# Redesigning a nanobody against a glutaredoxin

The target is a glutaredoxin from Lactobacillales: MNEKTLYFSSLCPDTVPFKAAMERLGVTAREVDITASMRNLKEFLRLRDNEAVFTPRKEQGMVGVPCLVYGGDYIFEVSDLEERFAN

The starting nanobody, numbered sequentially along its chain: QVQLVESGGGLVQAGGSLRLSCAASGSTGRLLGQGWYRQAPGKQRELVATINSEGGTFYADSVKGRFTISRDNAKNTVYLQMNSLKPEDTAVYYCRHRYLDGGYYTYYWGQGTQVTVSS

Co-folded model of the target and the binder:
């Protein structure tokens, strides 16, 4: 397991606190702003359309970002980020 | 199914200590983490402390240095040692386990135990 990928939108207000939590925890990732290009959006949609973990968000009309992907884990909430990356 | 039962709550004077226990029965999927949350009247439930499957711990700023989470895997029990208690620690404390099961995150909660800190 070698790469963490953060899917986010610079237009989403939840991005700021999520990134701040990542910084406090010393967690770095490849950043994919889904609203910056069609390529970035398509990369994210490949996950969103194929991973069961997104189903509740899709049913509620939610985009599903911010989302940190690491080693088969999908982390959407600051408290789960804090739990997962605690030392 | 997983069932969580908290114990150890009660009434204590400010500056005192309590130790909460969360005994788990059953199991499902892969355990990702265990933690304590609290809810004061009229407020939203908030994170207090977590311990992940690798033993890493996280604490809310309001409890750092005063509270310690620990785990006894042989007893399937998670503890919260609460020292230097303050009236603002008064809340119902809930145990939570988080699992990954069948591609979904699942969360189990205890029924809660009351902690009341008198001034």

All structures and binding outcomes here are predicted, not measured.

## Step 1: T50A/G56P/R96K

In the T50A/G56P/R96K variant, predicted recognition of the target is far poorer than in the starting design. Originally, T50 in CDR2 rests against target E83, G56 grazes the target's tail, and R96 in CDR3 forms salt bridges with target D80 and E83. The variant has no reliable pose. Lysine keeps the charge but may not span both acids as arginine does, though the other substitutions could also be responsible.

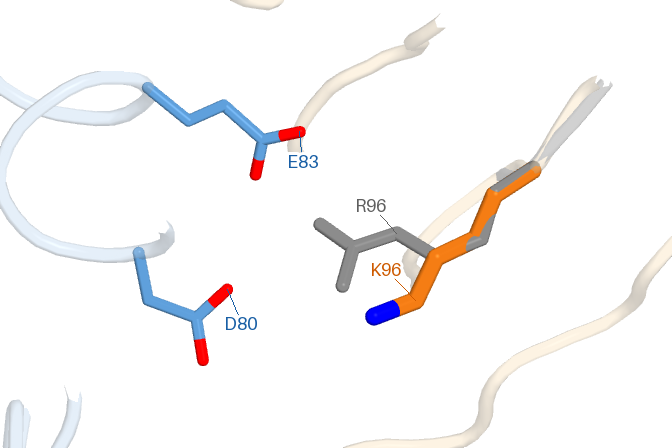
R96K overlaid on the earlier pose near target D80 and E83, with the old side chain gray, the new one orange and target residues blue. Only one of the repeated predictions is pictured each time, with dashes for its possible hydrogen bonds; the text follows the consensus of the predictions, so the two can differ.

## Step 2: G56W/R98K

As a variant of the starting design, G56W/R98K is predicted to be a much weaker binder. R98 in CDR3 also pairs with target D80 and E83, and the variant cannot be placed with confidence. Lysine's more limited hydrogen bonding could explain this, as could tryptophan's bulk near target A86 and N87.

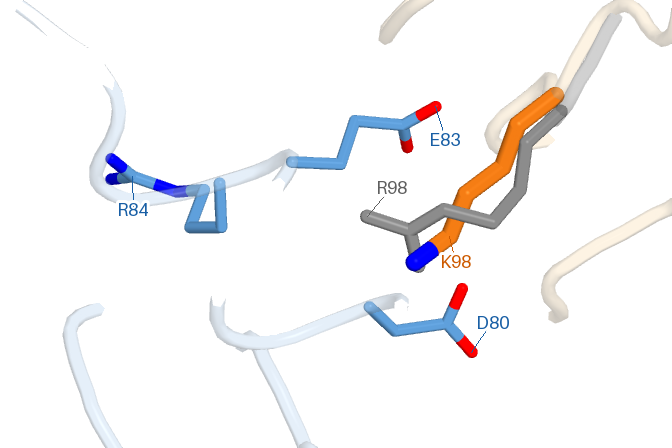
R98K overlaid on the earlier pose, with target D80, E83 and R84.

## Step 3: T57V/G102S

The computed effect of T57V/G102S on binding is favorable, and this becomes the working design. In CDR2, valine keeps threonine's backbone hydrogen bond with target N87, which needs no side-chain hydroxyl. Position 102 in CDR3 makes no lasting contact as either residue, so these contacts leave the gain unexplained.

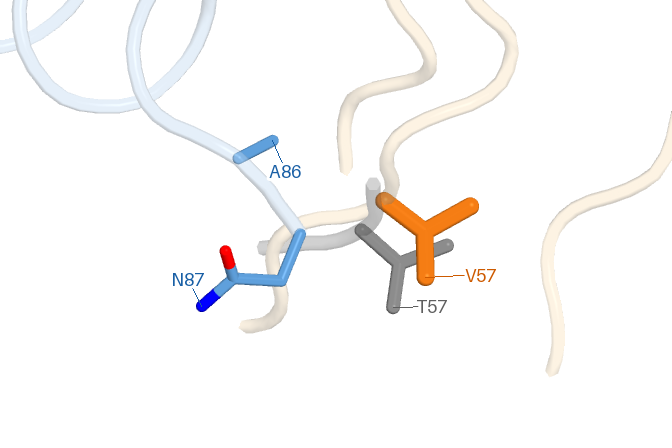
T57V beside target A86 and N87.

## Step 4: G103L/Y104F/Y107F

Introducing G103L/Y104F/Y107F into CDR3 sharply lowers predicted affinity. In the working design, G103 makes a backbone hydrogen bond with target V53, Y104 lies against target T55 and P56, and Y107 hydrogen-bonds to target D80. No dependable pose remains. Phenylalanine lacks the hydroxyl for the D80 bond, and leucine may restrict a loop shape that glycine allows.

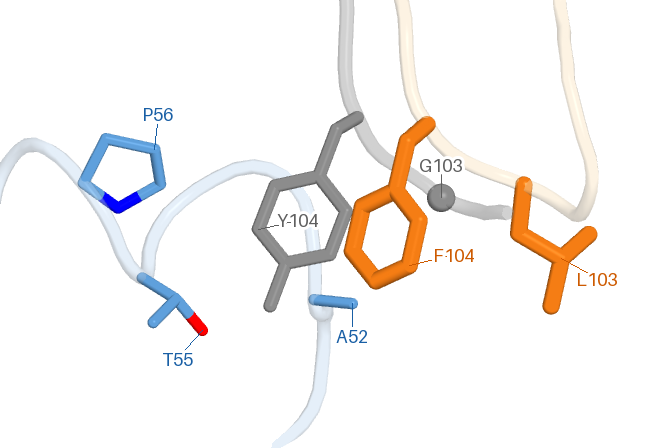
G103L and Y104F overlaid on the earlier pose, with target A52, T55 and P56.

## Step 5: T50V/F58H/Y104V

For T50V/F58H/Y104V, the prediction is a gain of affinity, and all three substitutions carry forward. V50 sits against target E83 as threonine did. At CDR2 position 58, histidine keeps the contact with target E82 and trades target L25 for A86. V104 leaves target T55 and P56 and only brushes A52.

Elsewhere, binder Y37 loses a hydrogen bond to target S79, binder N52 loses one to the target R84 backbone, and binder L47 slips off target E82. A polar histidine may suit its acidic neighbor, but the contacts do not readily explain the improvement.

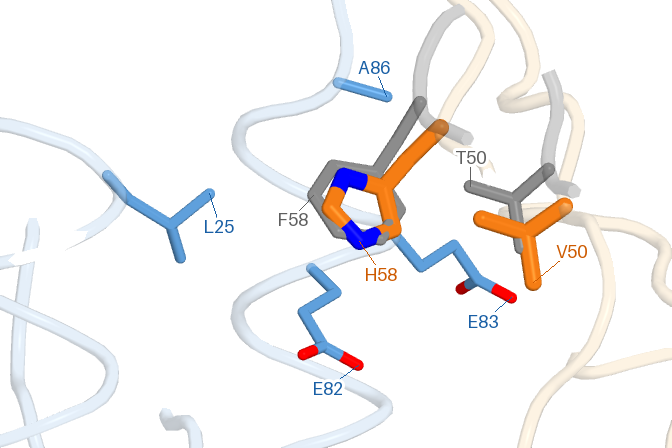
F58H and T50V with target L25, E82, E83 and A86.

## Step 6: N52R/G56P

With N52R/G56P, predicted recognition falls far below that of the working design. N52 in CDR2 hydrogen-bonds to the backbone of target E83 and A86, where a helix gives way to the tail. The variant finds no convincing pose. Arginine may be too long for this spot, and proline may distort CDR2.

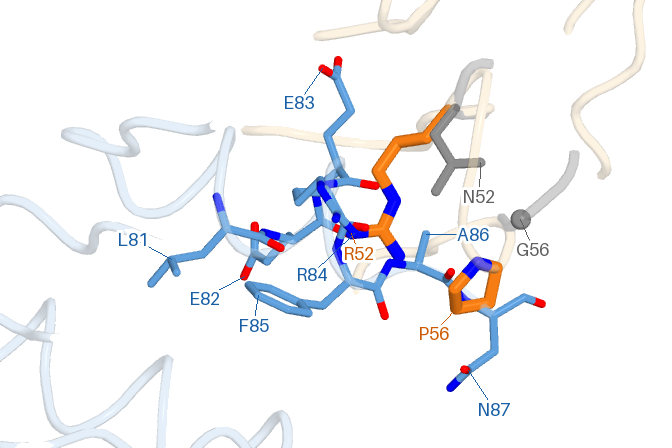
N52R and G56P overlaid on the earlier pose, beside target L81 through N87.

## Step 7: V50D/G56A

V50D/G56A is expected to be a much weaker binder than the working design. The nanobody adopts a different pose: position 50 leaves target E83 to touch and hydrogen-bond with target N87, while A56 skims target L25, G26 and N87. Repulsion between the new aspartate and E83 plausibly drives the move.

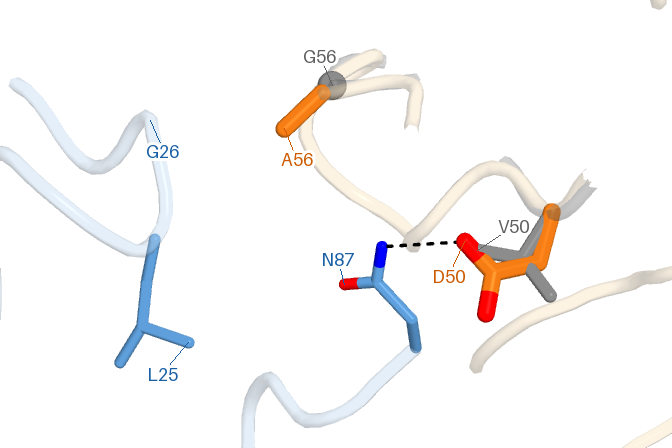
V50D and G56A with target L25, G26 and N87, the old binder overlaid on the new pose.

## Step 8: V57F/R98E

The modelled effect of V57F/R98E on binding is strongly unfavorable, and the pose becomes uncertain. V57 only lightly touches target A86 and N87 at this stage, whereas R98 both presses against and pairs with target D80 and E83. Putting a negative charge beside those acids is the likelier problem.

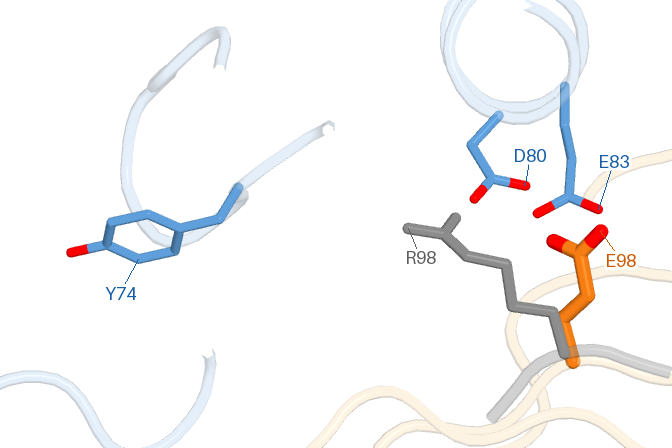
R98E overlaid on the earlier pose, with target Y74, D80 and E83.

## Step 9: G33Y/R96Y/R98N

Introducing G33Y/R96Y/R98N greatly lowers predicted affinity and leaves no trustworthy pose. Neutral residues replace both arginines that pair with target D80 and E83, which probably removes the main electrostatic anchor. Tyrosine also adds bulk in CDR1, where G33 just reaches target E83.

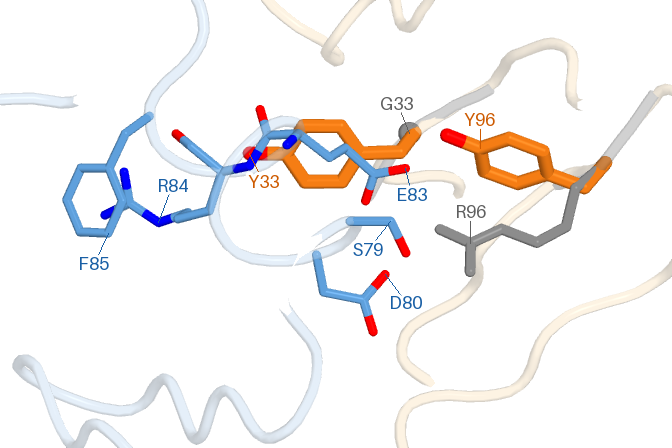
G33Y and R96Y overlaid on the earlier pose, with target S79, D80, E83, R84 and F85.

## Step 10: V57P/H58F

For V57P/H58F, the prediction is a large loss of affinity. V57 lies near the target's tail and H58 rests on target E82 and A86, but the variant's placement is unreliable. Earlier designs accommodate F58, so suspicion falls more on proline, which stiffens the backbone and removes its NH donor.

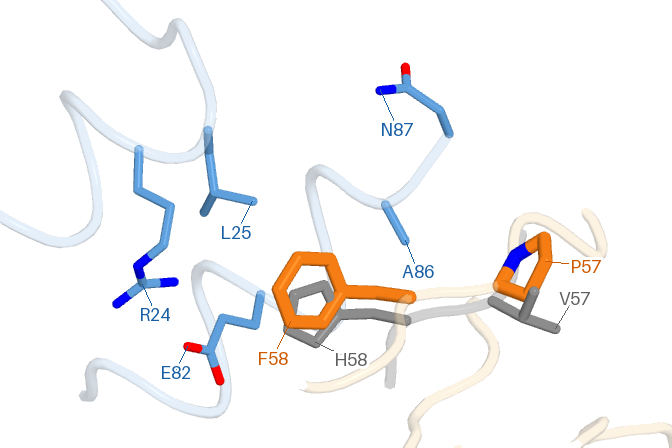
H58F and V57P with target R24, L25, E82, A86 and N87.

## Step 11: V104L/T106I

In the V104L/T106I variant, predicted recognition improves, making it the new working design. Where V104 only brushed target A52, the longer leucine settles against target P56, a nonpolar ring suited to a hydrophobic partner. Position 106 has no persistent contact before or after, but neighboring binder Y107 now also leans on target D80. Closer CDR3 packing may explain the gain, though neither substitution is tested alone.

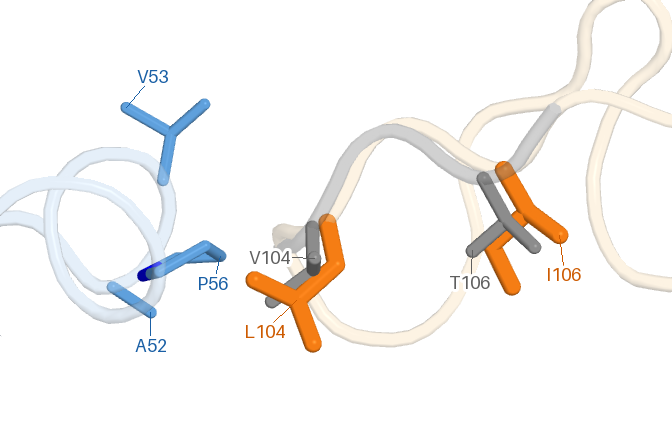
V104L and T106I with target A52, V53 and P56.

## Step 12: G33H/N52S

G33H/N52S is predicted to bind far more weakly than the working design, and it has no well-defined pose. Before the change, N52 hydrogen-bonds to the backbone of target E83, R84 and A86. Serine may be too short to do the same, while histidine at 33 could crowd target E83.

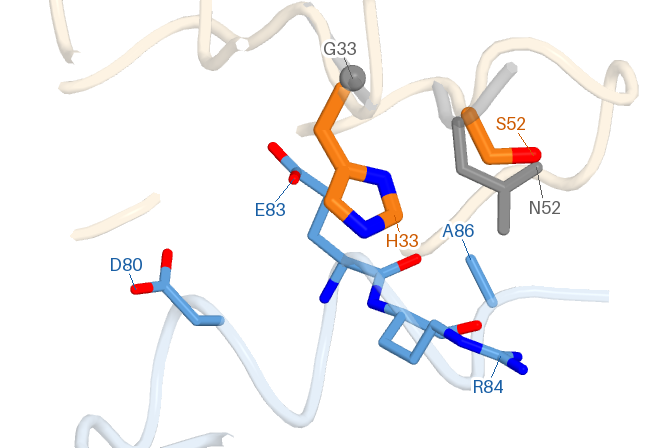
N52S and G33H overlaid on the earlier pose, with target D80, E83, R84 and A86.

## Step 13: Q34S/R96P

The computed effect of Q34S/R96P on binding is heavily unfavorable, with no credible pose. Q34 in CDR1 has only a glancing contact with target E83. Proline seems the costlier change, since it cannot replace R96's salt bridges to target D80 and E83 and may disturb the base of CDR3.

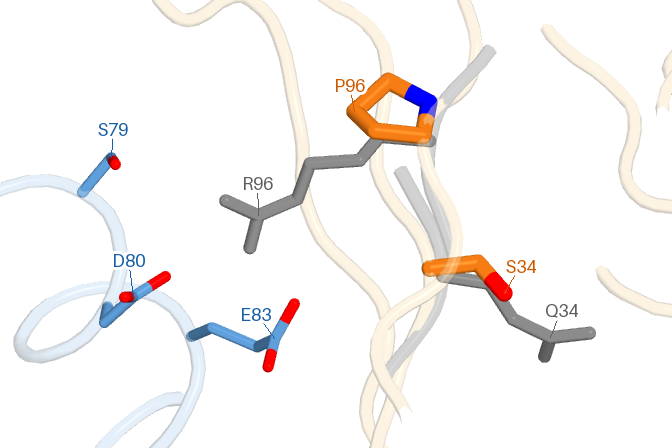
R96P and Q34S overlaid on the earlier pose, with target S79, D80 and E83.

## Step 14: R98F/G103Y

Introducing R98F/G103Y cuts predicted affinity steeply and leaves the pose in doubt. Phenylalanine offers packing surface but no charge for target D80 and E83. Tyrosine may meanwhile disrupt the backbone bond between binder position 103 and target V53.

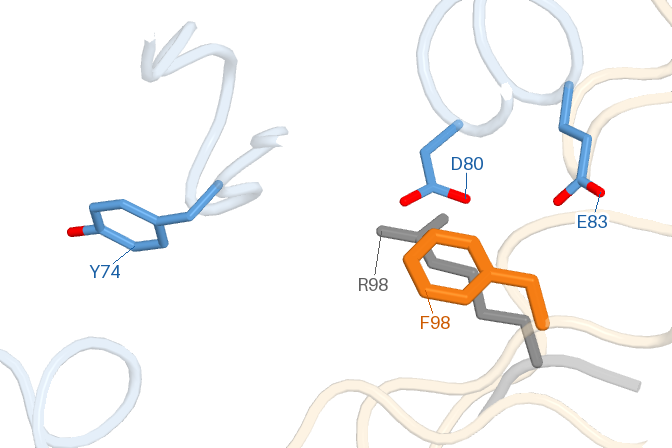
R98F with target Y74, D80 and E83.

## Step 15: L32I/L104I/Y107V

For L32I/L104I/Y107V, a large loss of affinity is predicted. Position 32 in CDR1 grazes target E83 as before, while I104 shifts from target P56 to A52. V107 loses tyrosine's hydrogen bond and packing with target D80, and binder R98 stops packing against target E83. The weakened hold on these acids probably matters most, since an earlier working design manages without the P56 contact.

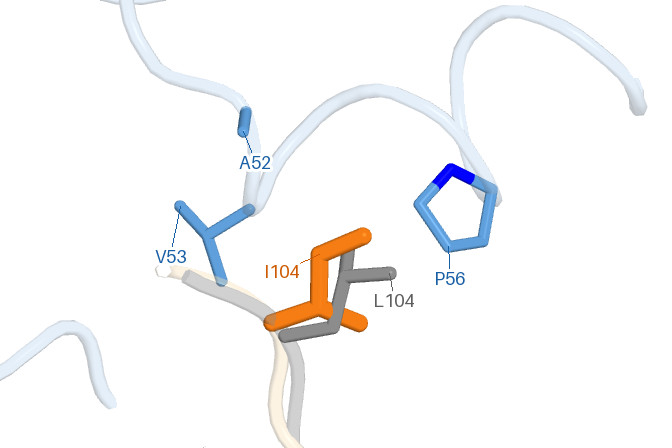
L104I with target A52, V53 and P56.

## Step 16: G33L/V57I/G103Y

With G33L/V57I/G103Y, predicted recognition is far poorer than in the working design, and no reliable pose emerges. Beforehand, V57 and G103 make backbone hydrogen bonds with target N87 and V53, respectively, and G33 sits close to target E83. Isoleucine is a mild change, so bulk replacing the glycines looks more suspect.

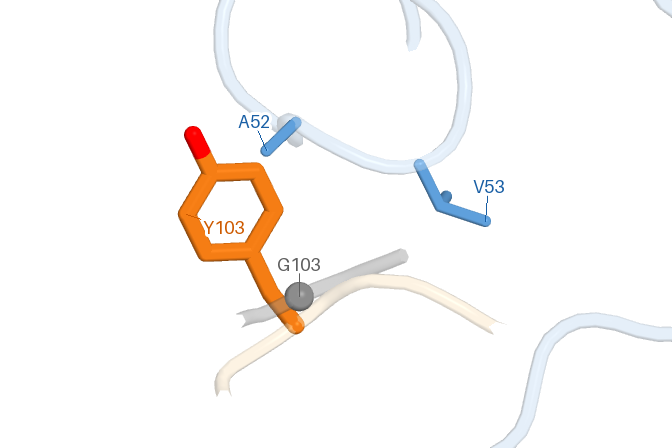
G103Y overlaid on the earlier pose, with target A52 and V53.

## Step 17: L32G/N52R

L32G/N52R is expected to be a much weaker binder, and it cannot be confidently positioned. L32 contributes little contact with target E83, although glycine could loosen CDR1. Arginine again displaces N52 from the target backbone, suggesting that fit matters more here than added positive charge.

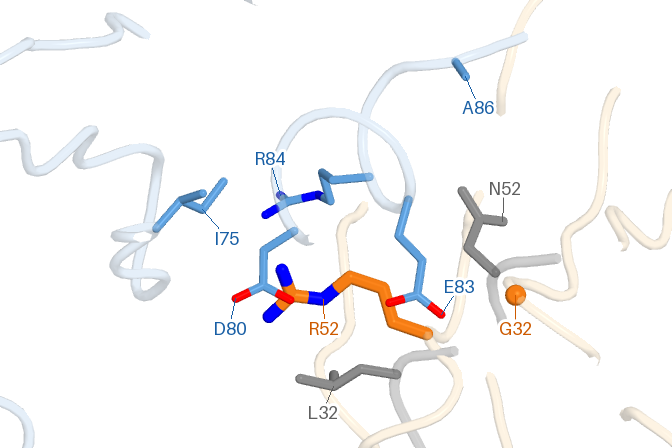
N52R and L32G with target I75, D80, E83, R84 and A86.

## Step 18: L32G/G33S/H58F

The modelled effect of L32G/G33S/H58F on binding is strongly unfavorable, without a dependable pose. L32 and G33 only skim target E83, and H58 lies against target E82 and A86. The contacts offer no clear explanation, though altered CDR1 shape is possible.

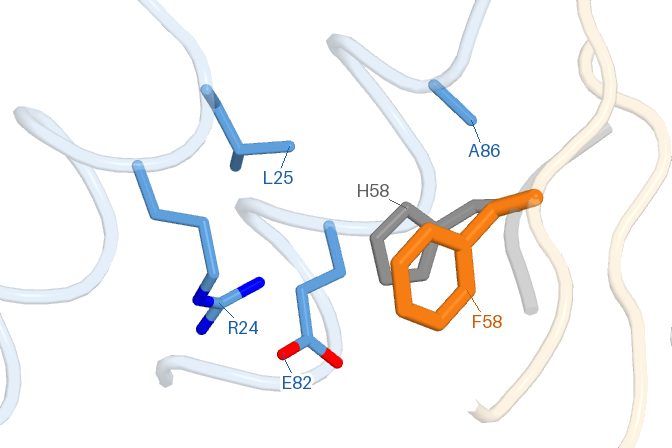
H58F with target R24, L25, E82 and A86.

## What this target wants

The best design comes from step 11. It carries T50V/T57V/F58H/G102S/Y104L/T106I, has a confidently modelled interface and is predicted to bind far better than the start.

Its sequence: QVQLVESGGGLVQAGGSLRLSCAASGSTGRLLGQGWYRQAPGKQRELVAVINSEGGVHYADSVKGRFTISRDNAKNTVYLQMNSLKPEDTAVYYCRHRYLDSGLYIYYWGQGTQVTVSS

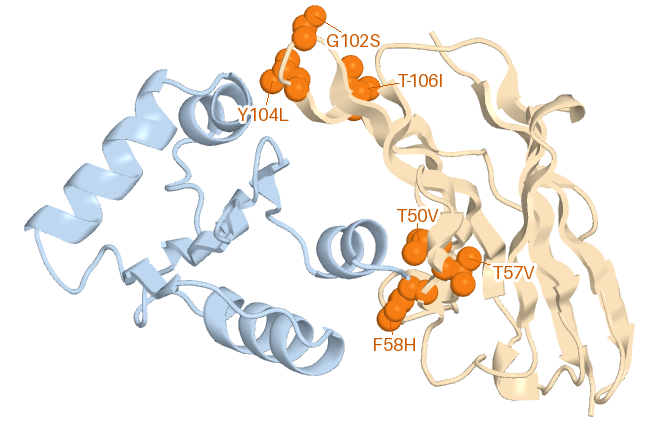
The final complex, with the target pale blue, the binder pale orange and side chains that differ from the start as orange spheres.

The predictions favor a binder built around target D80 and E83, with arginines at 96 and 98 for salt bridges and tyrosine at 107 to hydrogen-bond with D80. In CDR2, they favor a compact, uncharged residue at 50, asparagine at 52 for the target backbone, valine at 57 pairing its backbone with target N87, and histidine at 58 against target E82 and A86.

In CDR3, the favored arrangement has G103 bonded to target V53, a hydrophobic L104 on target P56, and Y105 against target V53 and Y74. Framework Y37 and L47 add packing around target S79.

The predictions disfavor replacing either arginine, even with lysine, or placing acids near target D80 and E83. They also argue against proline in CDR2 and against replacing N52 or the glycines at 33, 56 and 103. Because every step combines substitutions, these preferences remain inferences about the individual positions.